Antibody variants against a bacterial lactoylglutathione lyase family enzyme

The starting design is an antibody Fv that sits across two helices and their neighboring residues on a bacterial catechol 2,3-dioxygenase-like enzyme of the lactoylglutathione lyase family. All structures and outcomes here are computed predictions, and real binding may differ.

Target: MAMRRSFPTVLSDRLPETRDFYVDLLGFEVAFDSDWYVALRRSDRDAEHELALWAVGHELVPPPYRADPGGVILTFLVDDVDAVHAEARRLRIPVVAPPRDLFHGRRQMLVTDPNGMLVEVSSPSTPSPAFAAEIRRRGRAPETTG

Starting design: VH: QVQLQESGPGLVKPSETLSLTCTVSGFSITPYFIHWVRQAPGKGLEWLGVIDGEGDSYYNTPFTSRLTISVDTSKNQFSLKLSSVTAADTAVYYCARQSFSYLDHWGQGTLVTVSS VL: EIVLTQSPDFQSVTPKEKVTITCRASQSLRQKFHWYQQKPDQSPKLLIKHIILLMSGIPSRFSGSGSGTDFTLTINSLEAEDAATYYCQQGYSDVWTFGQGTKLEIK

Predicted starting complex, target first:
């Protein structure tokens, strides 16, 4: 059996705002829009990216699962996170953490969507020397005859 | 209910300063950008500039030397001043609220005539 | 500055006709493109956002299409209350711009 597609579905009581957030900040296009279901799509190079939104109170969402988001970060790897940060500022999107080079080779920004969902936007950066050295050490066989 | 209302004098003499106020209600002004747009009689819409409730502003290039946009958060008011006006500045002036990349709410507009 | 060029500037139309208004941008806008309707002596009103999304209360005879630099507003069966001036707007750059406007009149 082949997996044909996979994508997250964000539950929201504010679908129009959530749709506009992903469209304006992250360049998604609206593939389908309704009062309870929105399909978002973005195509870049050879990659297709999808995101769905559901009305959190819709009958298809079982009652125990109509809850605030938790334990998930939506991650978007982009060419230039500083450009996305400038756009977040222009759009007055709350920035939880501004872009910063992390030791493992990502320049990471954190924002929240209208539902409180944590969203990471990151671009490549140079890993710290300590981390790069650790990766090299783990990738080599011990030199000693031990 | 989100509301924006422009006010100011209807007549301004050439070379003087045009001064307008936009009073807003129904939303917290701090996280929002307010735009100023004008429309000369029989003409199209011209974007002038934008400001938020914290006073961060950006102006259309032709107006950078004459235009000042400001905010008074205690009064829920945004202000526009355009110095050294001429007849070309005769227009209806609008304030409008930004949502994402569009303007979702507009004031009613106020006509300013520049005439001696 | 991003220039938006609308066509036509003016059109006299008969009720129930299909009307098409175009807007061409001087560079790609992605999804940051919107249409406004302005009736005589009124403020502009947001009609369609993000190219295709009708605002609440806007009749389904209105539709938007396009991508990149070329955008179209369509009124499938014109009604008398649709007589207005229509403007496109981009929110892509730091300086926002509008098209010059398209005025529709009823014959």
């Amino acid at each position: 059996m082949a997996m044909r597609r996979s994508f997250p579905t964000v539950l929201s009581d504010r679908l129009p705002e959530t749709r506009d957030f992903y469209v304006d900040l992250l360049g998604f296009e609206v593939a389908f829009d309704s009062d309870w279901y929105v399909a978002l799509r973005r195509s870049d190079r050879d990659a297709e990216h999808e995101l769905a939104l559901w009305a959190v109170g819709h009958e298809l969402v079982p009652p125990p699962y109509r809850a605030d988001p938790g334990g998930v970060i939506l991650t978007f790897l982009v060419d230039d996170v500083d450009a996305v940060h400038a756009e977040a500022r222009r759009l007055r999107i709350p920035v939880v953490a501004p872009p910063r080079d992390l030791f493992h080779g990502r320049r990471q920004m954190l924002v929240t969507d209208p539902n409180g969902m944590l969203v990471e936007v990151s671009s490549p950066s140079t890993p710290s020397p300590a981390f790069a050295a650790e990766i090299r050490r783990r990738g080599r066989a011990p030199e000693t005859t031990g | 209910q989100v509301q924006l209302q422009e006010s100011g004098p209807g007549l301004v003499k050439p070379s003087e300063t045009l001064s307008l106020t936009c009073t807003v209600s129904g939303f917290s002004i701090t996280p929002y950008f307010i735009h100023w747009v004008r429309q000369a009689p029989g003409k199209g819409l011209e974007w002038l500039g934008v400001i938020d409730g914290e006073g961060d502003s950006y102006y259309n290039t032709p107006f950078t030397s004459r235009l000042t946009i400001s905010v008074d958060t205690s009064k829920n008011q945004f202000s526009l001043k355009l110095s050294s006006v001429t007849a070309a500045d005769t227009a209806v002036y609008y304030c409008a609220r930004q949502s994402f990349s569009y303007l979702d709410h507009w004031g009613q507009g106020t006509l300013v005539t520049v005439s001696s | 500055e991003i220039v938006l060029t609308q066509s036509p500037d003016f059109q006299s139309v008969t009720p129930k006709e299909k009307v098409t208004i175009t807007c061409r941008a001087s560079q790609s806008l992605r999804q940051k493109f919107h249409w406004y309707q302005q009736k005589p002596d009124q403020s502009p009103k947001l009609l369609i956002k993000h190219i295709i999304l009708l605002m609440s209360g806007i009749p389904s005879r209105f539709s938007g299409s396009g991508s990149g630099t070329d955008f179209t507003l369509t009124i499938n069966s014109l009604e008398a209350e649709d007589a207005a001036t229509y403007y496109c707007q981009q929110g892509y750059s730091d300086v926002w711009t509008f098209g010059q406007g398209t005025k529709l009149e009823i014959k």

HC and LC mark the antibody's heavy and light chains, each numbered sequentially. HC CDR3 and LC CDR1 and CDR2 gather around the target helix bearing Asp20 and Asp24. At the end of the other helix, HC Gln98 and LC Asp94 meet target Arg90, while HC CDR1 and CDR2 engage target Arg92. Each variant is built on the incumbent, the best design so far, and compared with it.

What does LC Y92Q do in CDR3, where the tyrosine only grazes target Arg90?

Result: The variant comes out ahead in the prediction and becomes the incumbent. LC Gln92 makes no consistent contact with the target, so the contacts do not explain the gain.

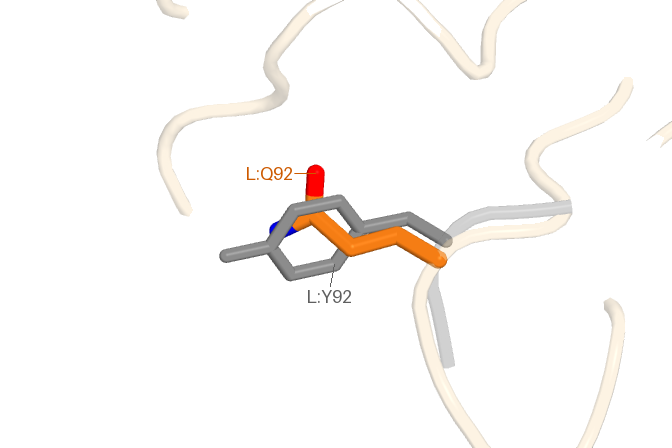
LC Y92Q, with the old side chain gray and the new one orange; target residues, blue in close-ups, are too distant to appear here. Dashes in these pictures mark polar contacts in a single prediction; a bond that most other predictions lack is treated as absent in the text.

HC Gln98, in CDR3, hydrogen bonds to the backbone of target Arg90. What happens when Q98E turns its amide into an acid?

Result: It scores far below the incumbent, and no reliable pose emerges. Glutamate keeps the shape but cannot donate a hydrogen bond, which probably matters if the partner is a backbone carbonyl.

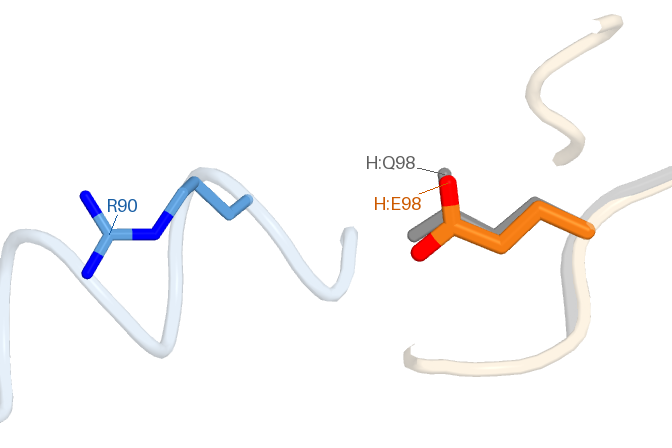
HC Q98E beside target Arg90, overlaid on the incumbent's pose.

How does HC Q98Y fare, putting an aromatic ring at that same backbone contact?

Result: The mutation is predicted to be strongly deleterious, leaving the antibody's placement uncertain. Tyrosine can donate a hydrogen bond, but its long, rigid ring likely puts the hydroxyl out of position.

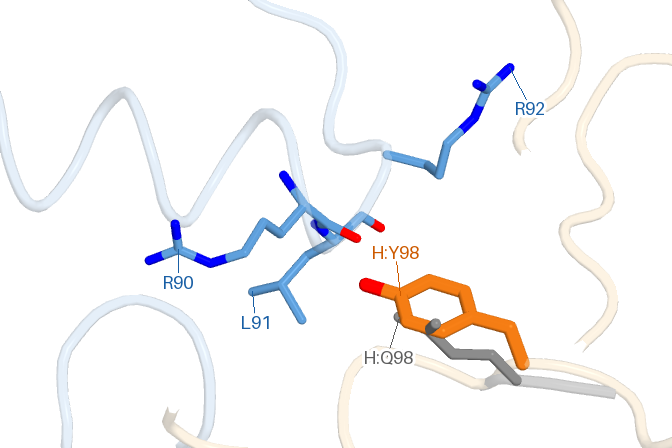
HC Q98Y overlaid on the incumbent's pose, with target Arg90, Leu91 and Arg92.

HC Ser101 hydrogen bonds to target Asp24 through both backbone and side chain. LC Lys32 bonds to that aspartate's backbone and forms a salt bridge with target Glu87. What comes of HC S101H/LC K32N?

Result: The modelled interaction gets much weaker, with no settled arrangement. Histidine may crowd the serine's site, and asparagine lacks lysine's reach and charge, but either mutation could be responsible.

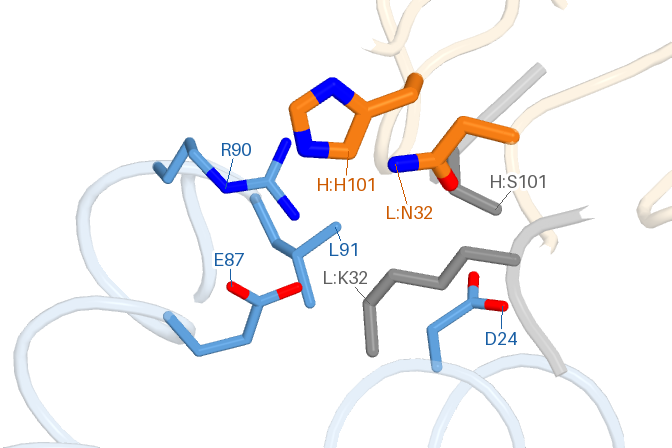
HC S101H/LC K32N with target Asp24, Glu87, Arg90 and Leu91.

In CDR1, LC Gln31 rests against target Val23 and Glu29. What is the effect of Q31F?

Result: This variant falls far behind in the prediction and cannot be placed with confidence. A broad, stiff ring may fit poorly where a flexible chain lies along the surface.

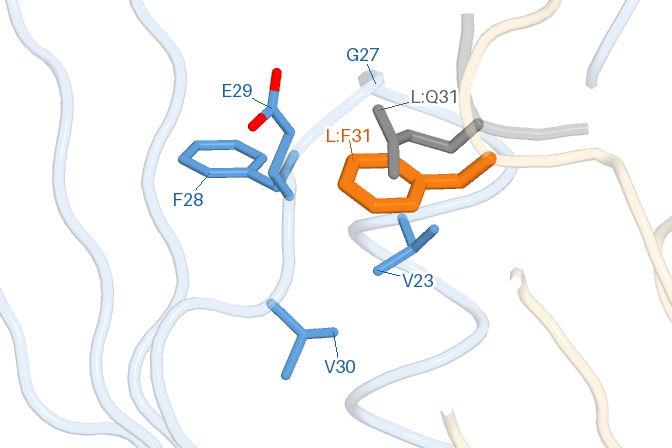
LC Q31F with target Val23 and Gly27 through Val30.

What about LC Q31M/G91F, which puts methionine by target Val23 and Glu29 and replaces a CDR3 glycine that has no regular target contact?

Result: The pair scores above the incumbent, and both mutations are carried forward. LC Met31 keeps the glutamine's partners, perhaps because it is similarly slender and flexible. LC Phe91 adds packing against target Arg90 and Leu91, a plausible source of the gain, though neither mutation is tested alone.

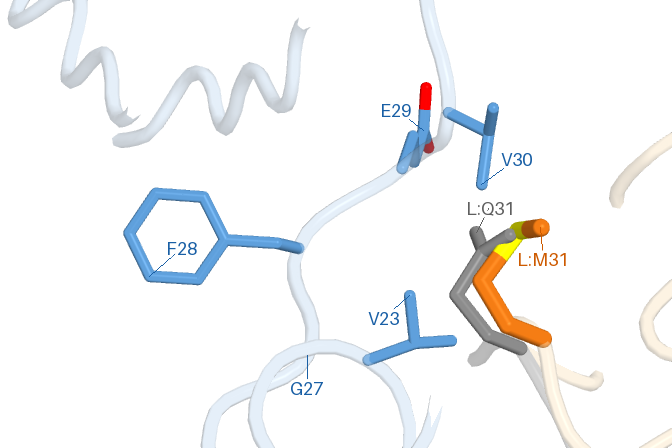
LC Q31M with target Val23 and Gly27 through Val30.

HC Q98I puts a hydrocarbon side chain where glutamine bonds to the target's Arg90 backbone. How does it compare?

Result: It comes out far behind, and the predicted complex is poorly defined. Isoleucine's side chain cannot hydrogen bond, which suggests that hydrophobic bulk is no substitute for this polar contact.

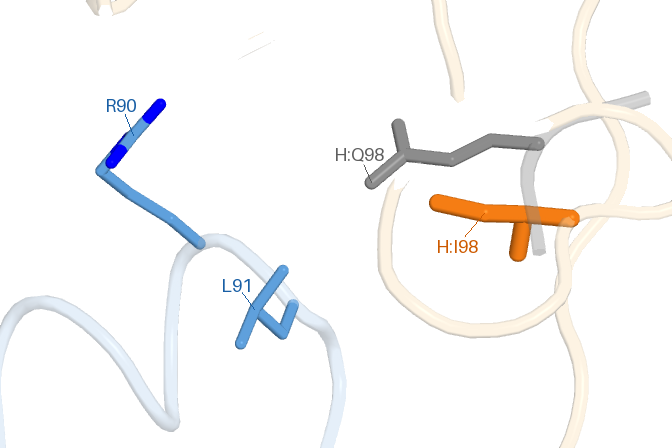
HC Q98I near target Arg90 and Leu91.

LC Leu53, in CDR2, lies against target Arg19, Val30 and Asp33. What does L53H change?

Result: The modelled interaction weakens sharply, and the pose becomes unreliable. Although two of those neighbors are charged, leucine probably uses their carbon portions along with the valine, a surface less suited to a polar ring.

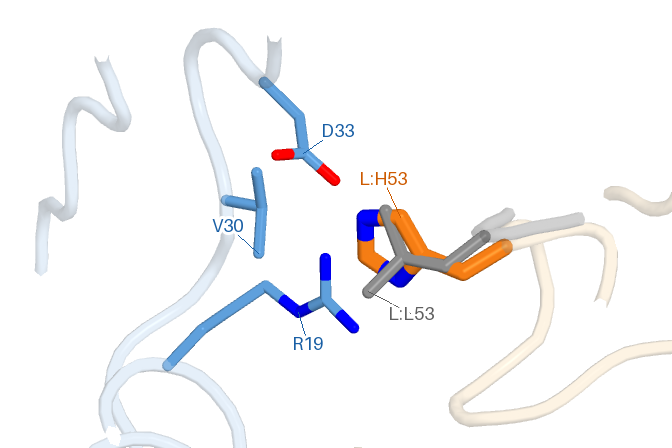
LC L53H among target Arg19, Val30 and Asp33.

HC Glu54 forms a salt bridge with target Arg92, and HC Phe100 nestles against target Glu17, Asp20, Phe21 and Asp24. Where does HC E54W/F100R land?

Result: It scores far below the incumbent, without a dependable pose. Arginine might seem a match for those acids, but the pair gives up both the phenyl ring and a salt bridge, and either loss could account for the drop.

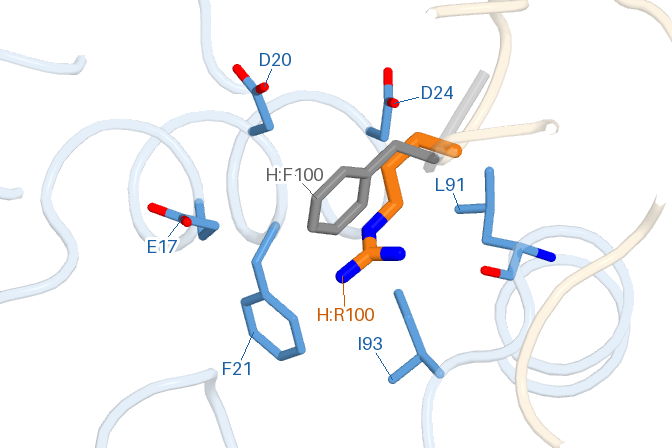
HC F100R overlaid on the incumbent's pose, with target residues including Glu17, Asp20, Phe21 and Asp24.

The backbone of HC Thr30 hydrogen bonds to target Arg92. What if HC T30Y/F100H changes it together with the phenylalanine on the acidic helix?

Result: The combination is predicted to be highly deleterious, and its contacts are uncertain. Histidine may pack less well than the larger, nonpolar ring, though the tyrosine could also disturb CDR1.

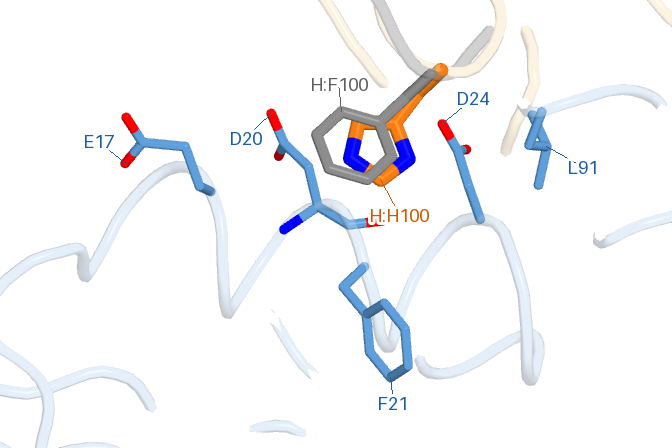
HC F100H overlaid on the incumbent's pose, with target Glu17, Asp20, Phe21, Asp24 and Leu91.

HC Pro31, also in CDR1, just brushes target Arg92. What follows from P31W?

Result: The variant drops far behind in the prediction, with no clear placement. So slight a contact does not explain this; proline may shape the loop, or tryptophan may be too large.

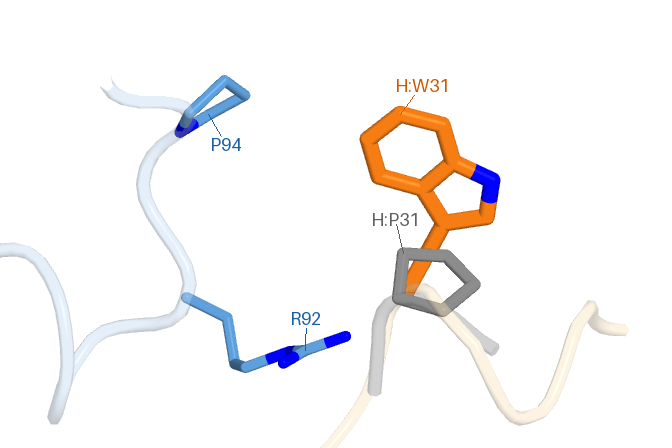
HC P31W near target Arg92 and Pro94.

Further along that loop, HC Phe33 leans on target Arg90 and Arg92. What happens when F33A trims it to a methyl group?

Result: The modelled interaction gets stronger, and this variant takes over as incumbent. HC Ala33 still touches target Arg92, which gains a salt bridge with HC Asp56 but loses its hydrogen bond to HC Thr30 and its packing with HC Asp52. HC Phe100 now also reaches target Ile93, and LC Lys32 meets target Leu91. Removing the ring may let the surrounding loops settle more favorably.

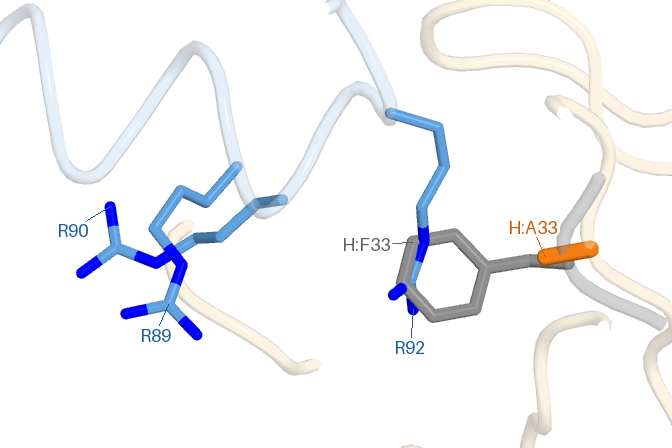
HC F33A with target Arg89, Arg90 and Arg92.

How does HC Q98K/F100D perform, placing charges at the Arg90 backbone contact and at the ring lying between the target's acidic helix and Ile93?

Result: It scores far lower than the incumbent and yields no trustworthy pose. The aspartate is probably repelled by target Asp20 and Asp24, and lysine may miss glutamine's bonding geometry. Their effects cannot be separated.

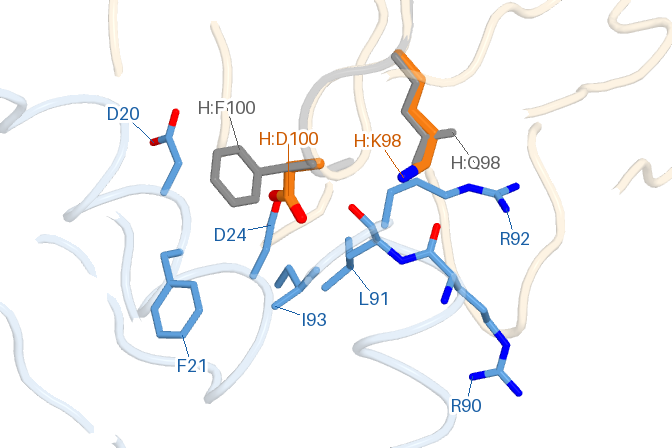
HC Q98K/F100D overlaid on the incumbent's pose, with target residues including Asp20, Asp24, Arg90 and Ile93.

LC His50, in CDR2, hydrogen bonds to target Asp20 and Asp24 and presses against both and Val23. What does H50N bring?

Result: A large loss is predicted, and the binding geometry is unresolved. Asparagine can donate hydrogen bonds too, but may be too short to span both acids.

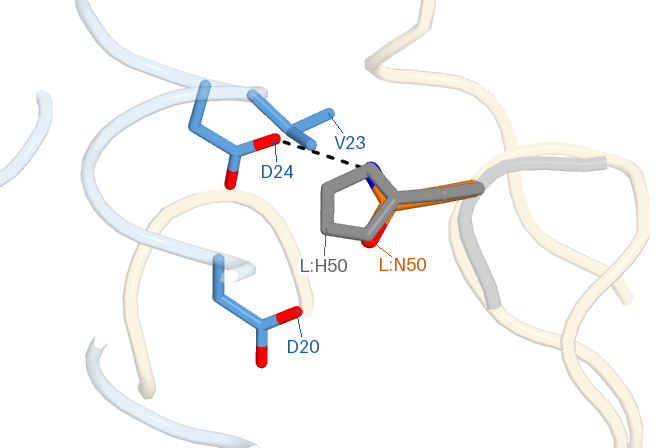
LC H50N with target Asp20, Val23 and Asp24.

HC F100M/S101V exchanges the ring beside target Phe21 and the hydroxyl bonded to target Asp24 for nonpolar, nonaromatic side chains. How does this pair do?

Result: The modelled interaction becomes far weaker, with no well-supported pose. Valine cannot make serine's side-chain hydrogen bond, and methionine may not reproduce the ring's flat packing; either could drive the loss.

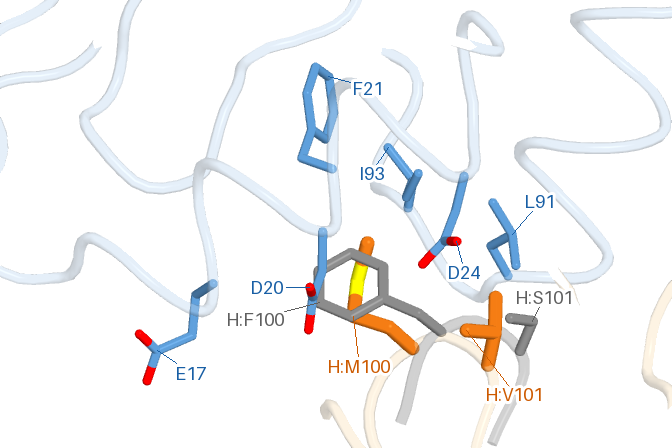
HC F100M/S101V with target residues including Asp20, Phe21, Asp24 and Ile93.

What does HC Q98D do, offering the target's Arg90 backbone a short acid in place of glutamine?

Result: It is predicted to be strongly deleterious, and the antibody's position is in doubt. Like glutamate, aspartate has no side-chain donor, again suggesting that this site needs a precisely placed hydrogen bond.

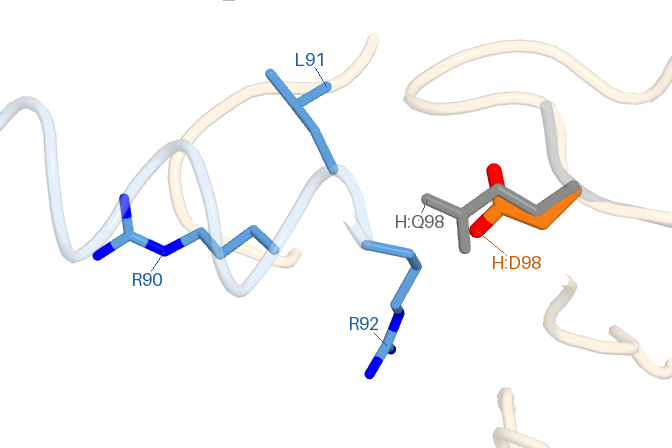
HC Q98D overlaid on the incumbent's pose, with target Arg90, Leu91 and Arg92.

The best design overall carries HC F33A and LC Q31M/G91F/Y92Q. It scores far above the start, and its interface is predicted with confidence.

Final design: VH: QVQLQESGPGLVKPSETLSLTCTVSGFSITPYAIHWVRQAPGKGLEWLGVIDGEGDSYYNTPFTSRLTISVDTSKNQFSLKLSSVTAADTAVYYCARQSFSYLDHWGQGTLVTVSS VL: EIVLTQSPDFQSVTPKEKVTITCRASQSLRMKFHWYQQKPDQSPKLLIKHIILLMSGIPSRFSGSGSGTDFTLTINSLEAEDAATYYCQQFQSDVWTFGQGTKLEIK

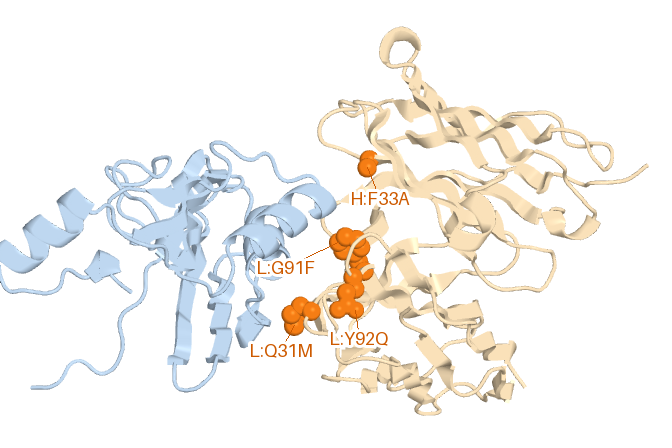
The final complex, with the target pale blue, the antibody pale orange and side chains that differ from the start as orange spheres.

On the target's acidic helix, the predictions favor hydrogen bond donors around Asp20 and Asp24: HC Ser101, HC Tyr102, LC His50 and LC Lys32. Lysines also supply salt bridges, LC Lys49 to target Asp20 and LC Lys32 to target Glu87. Nonpolar packing accompanies these, with phenylalanine at HC 100, leucine at LC 53 and a flexible chain such as methionine at LC 31.

Around target Arg90 and Arg92, they favor glutamine at HC 98 for the backbone hydrogen bond, acids at HC 52, HC 56 and LC 94 for salt bridges, and a small residue at HC 33. Phenylalanine is accommodated at LC 91, and glutamine is preferred to tyrosine beside it at LC 92.

The predictions argue against replacing HC Gln98, LC His50 or LC Leu53, and against a large aromatic at position 31 of either chain. Changes to HC Phe100, HC Ser101 and LC Lys32 also look costly, although that evidence comes only from paired mutations.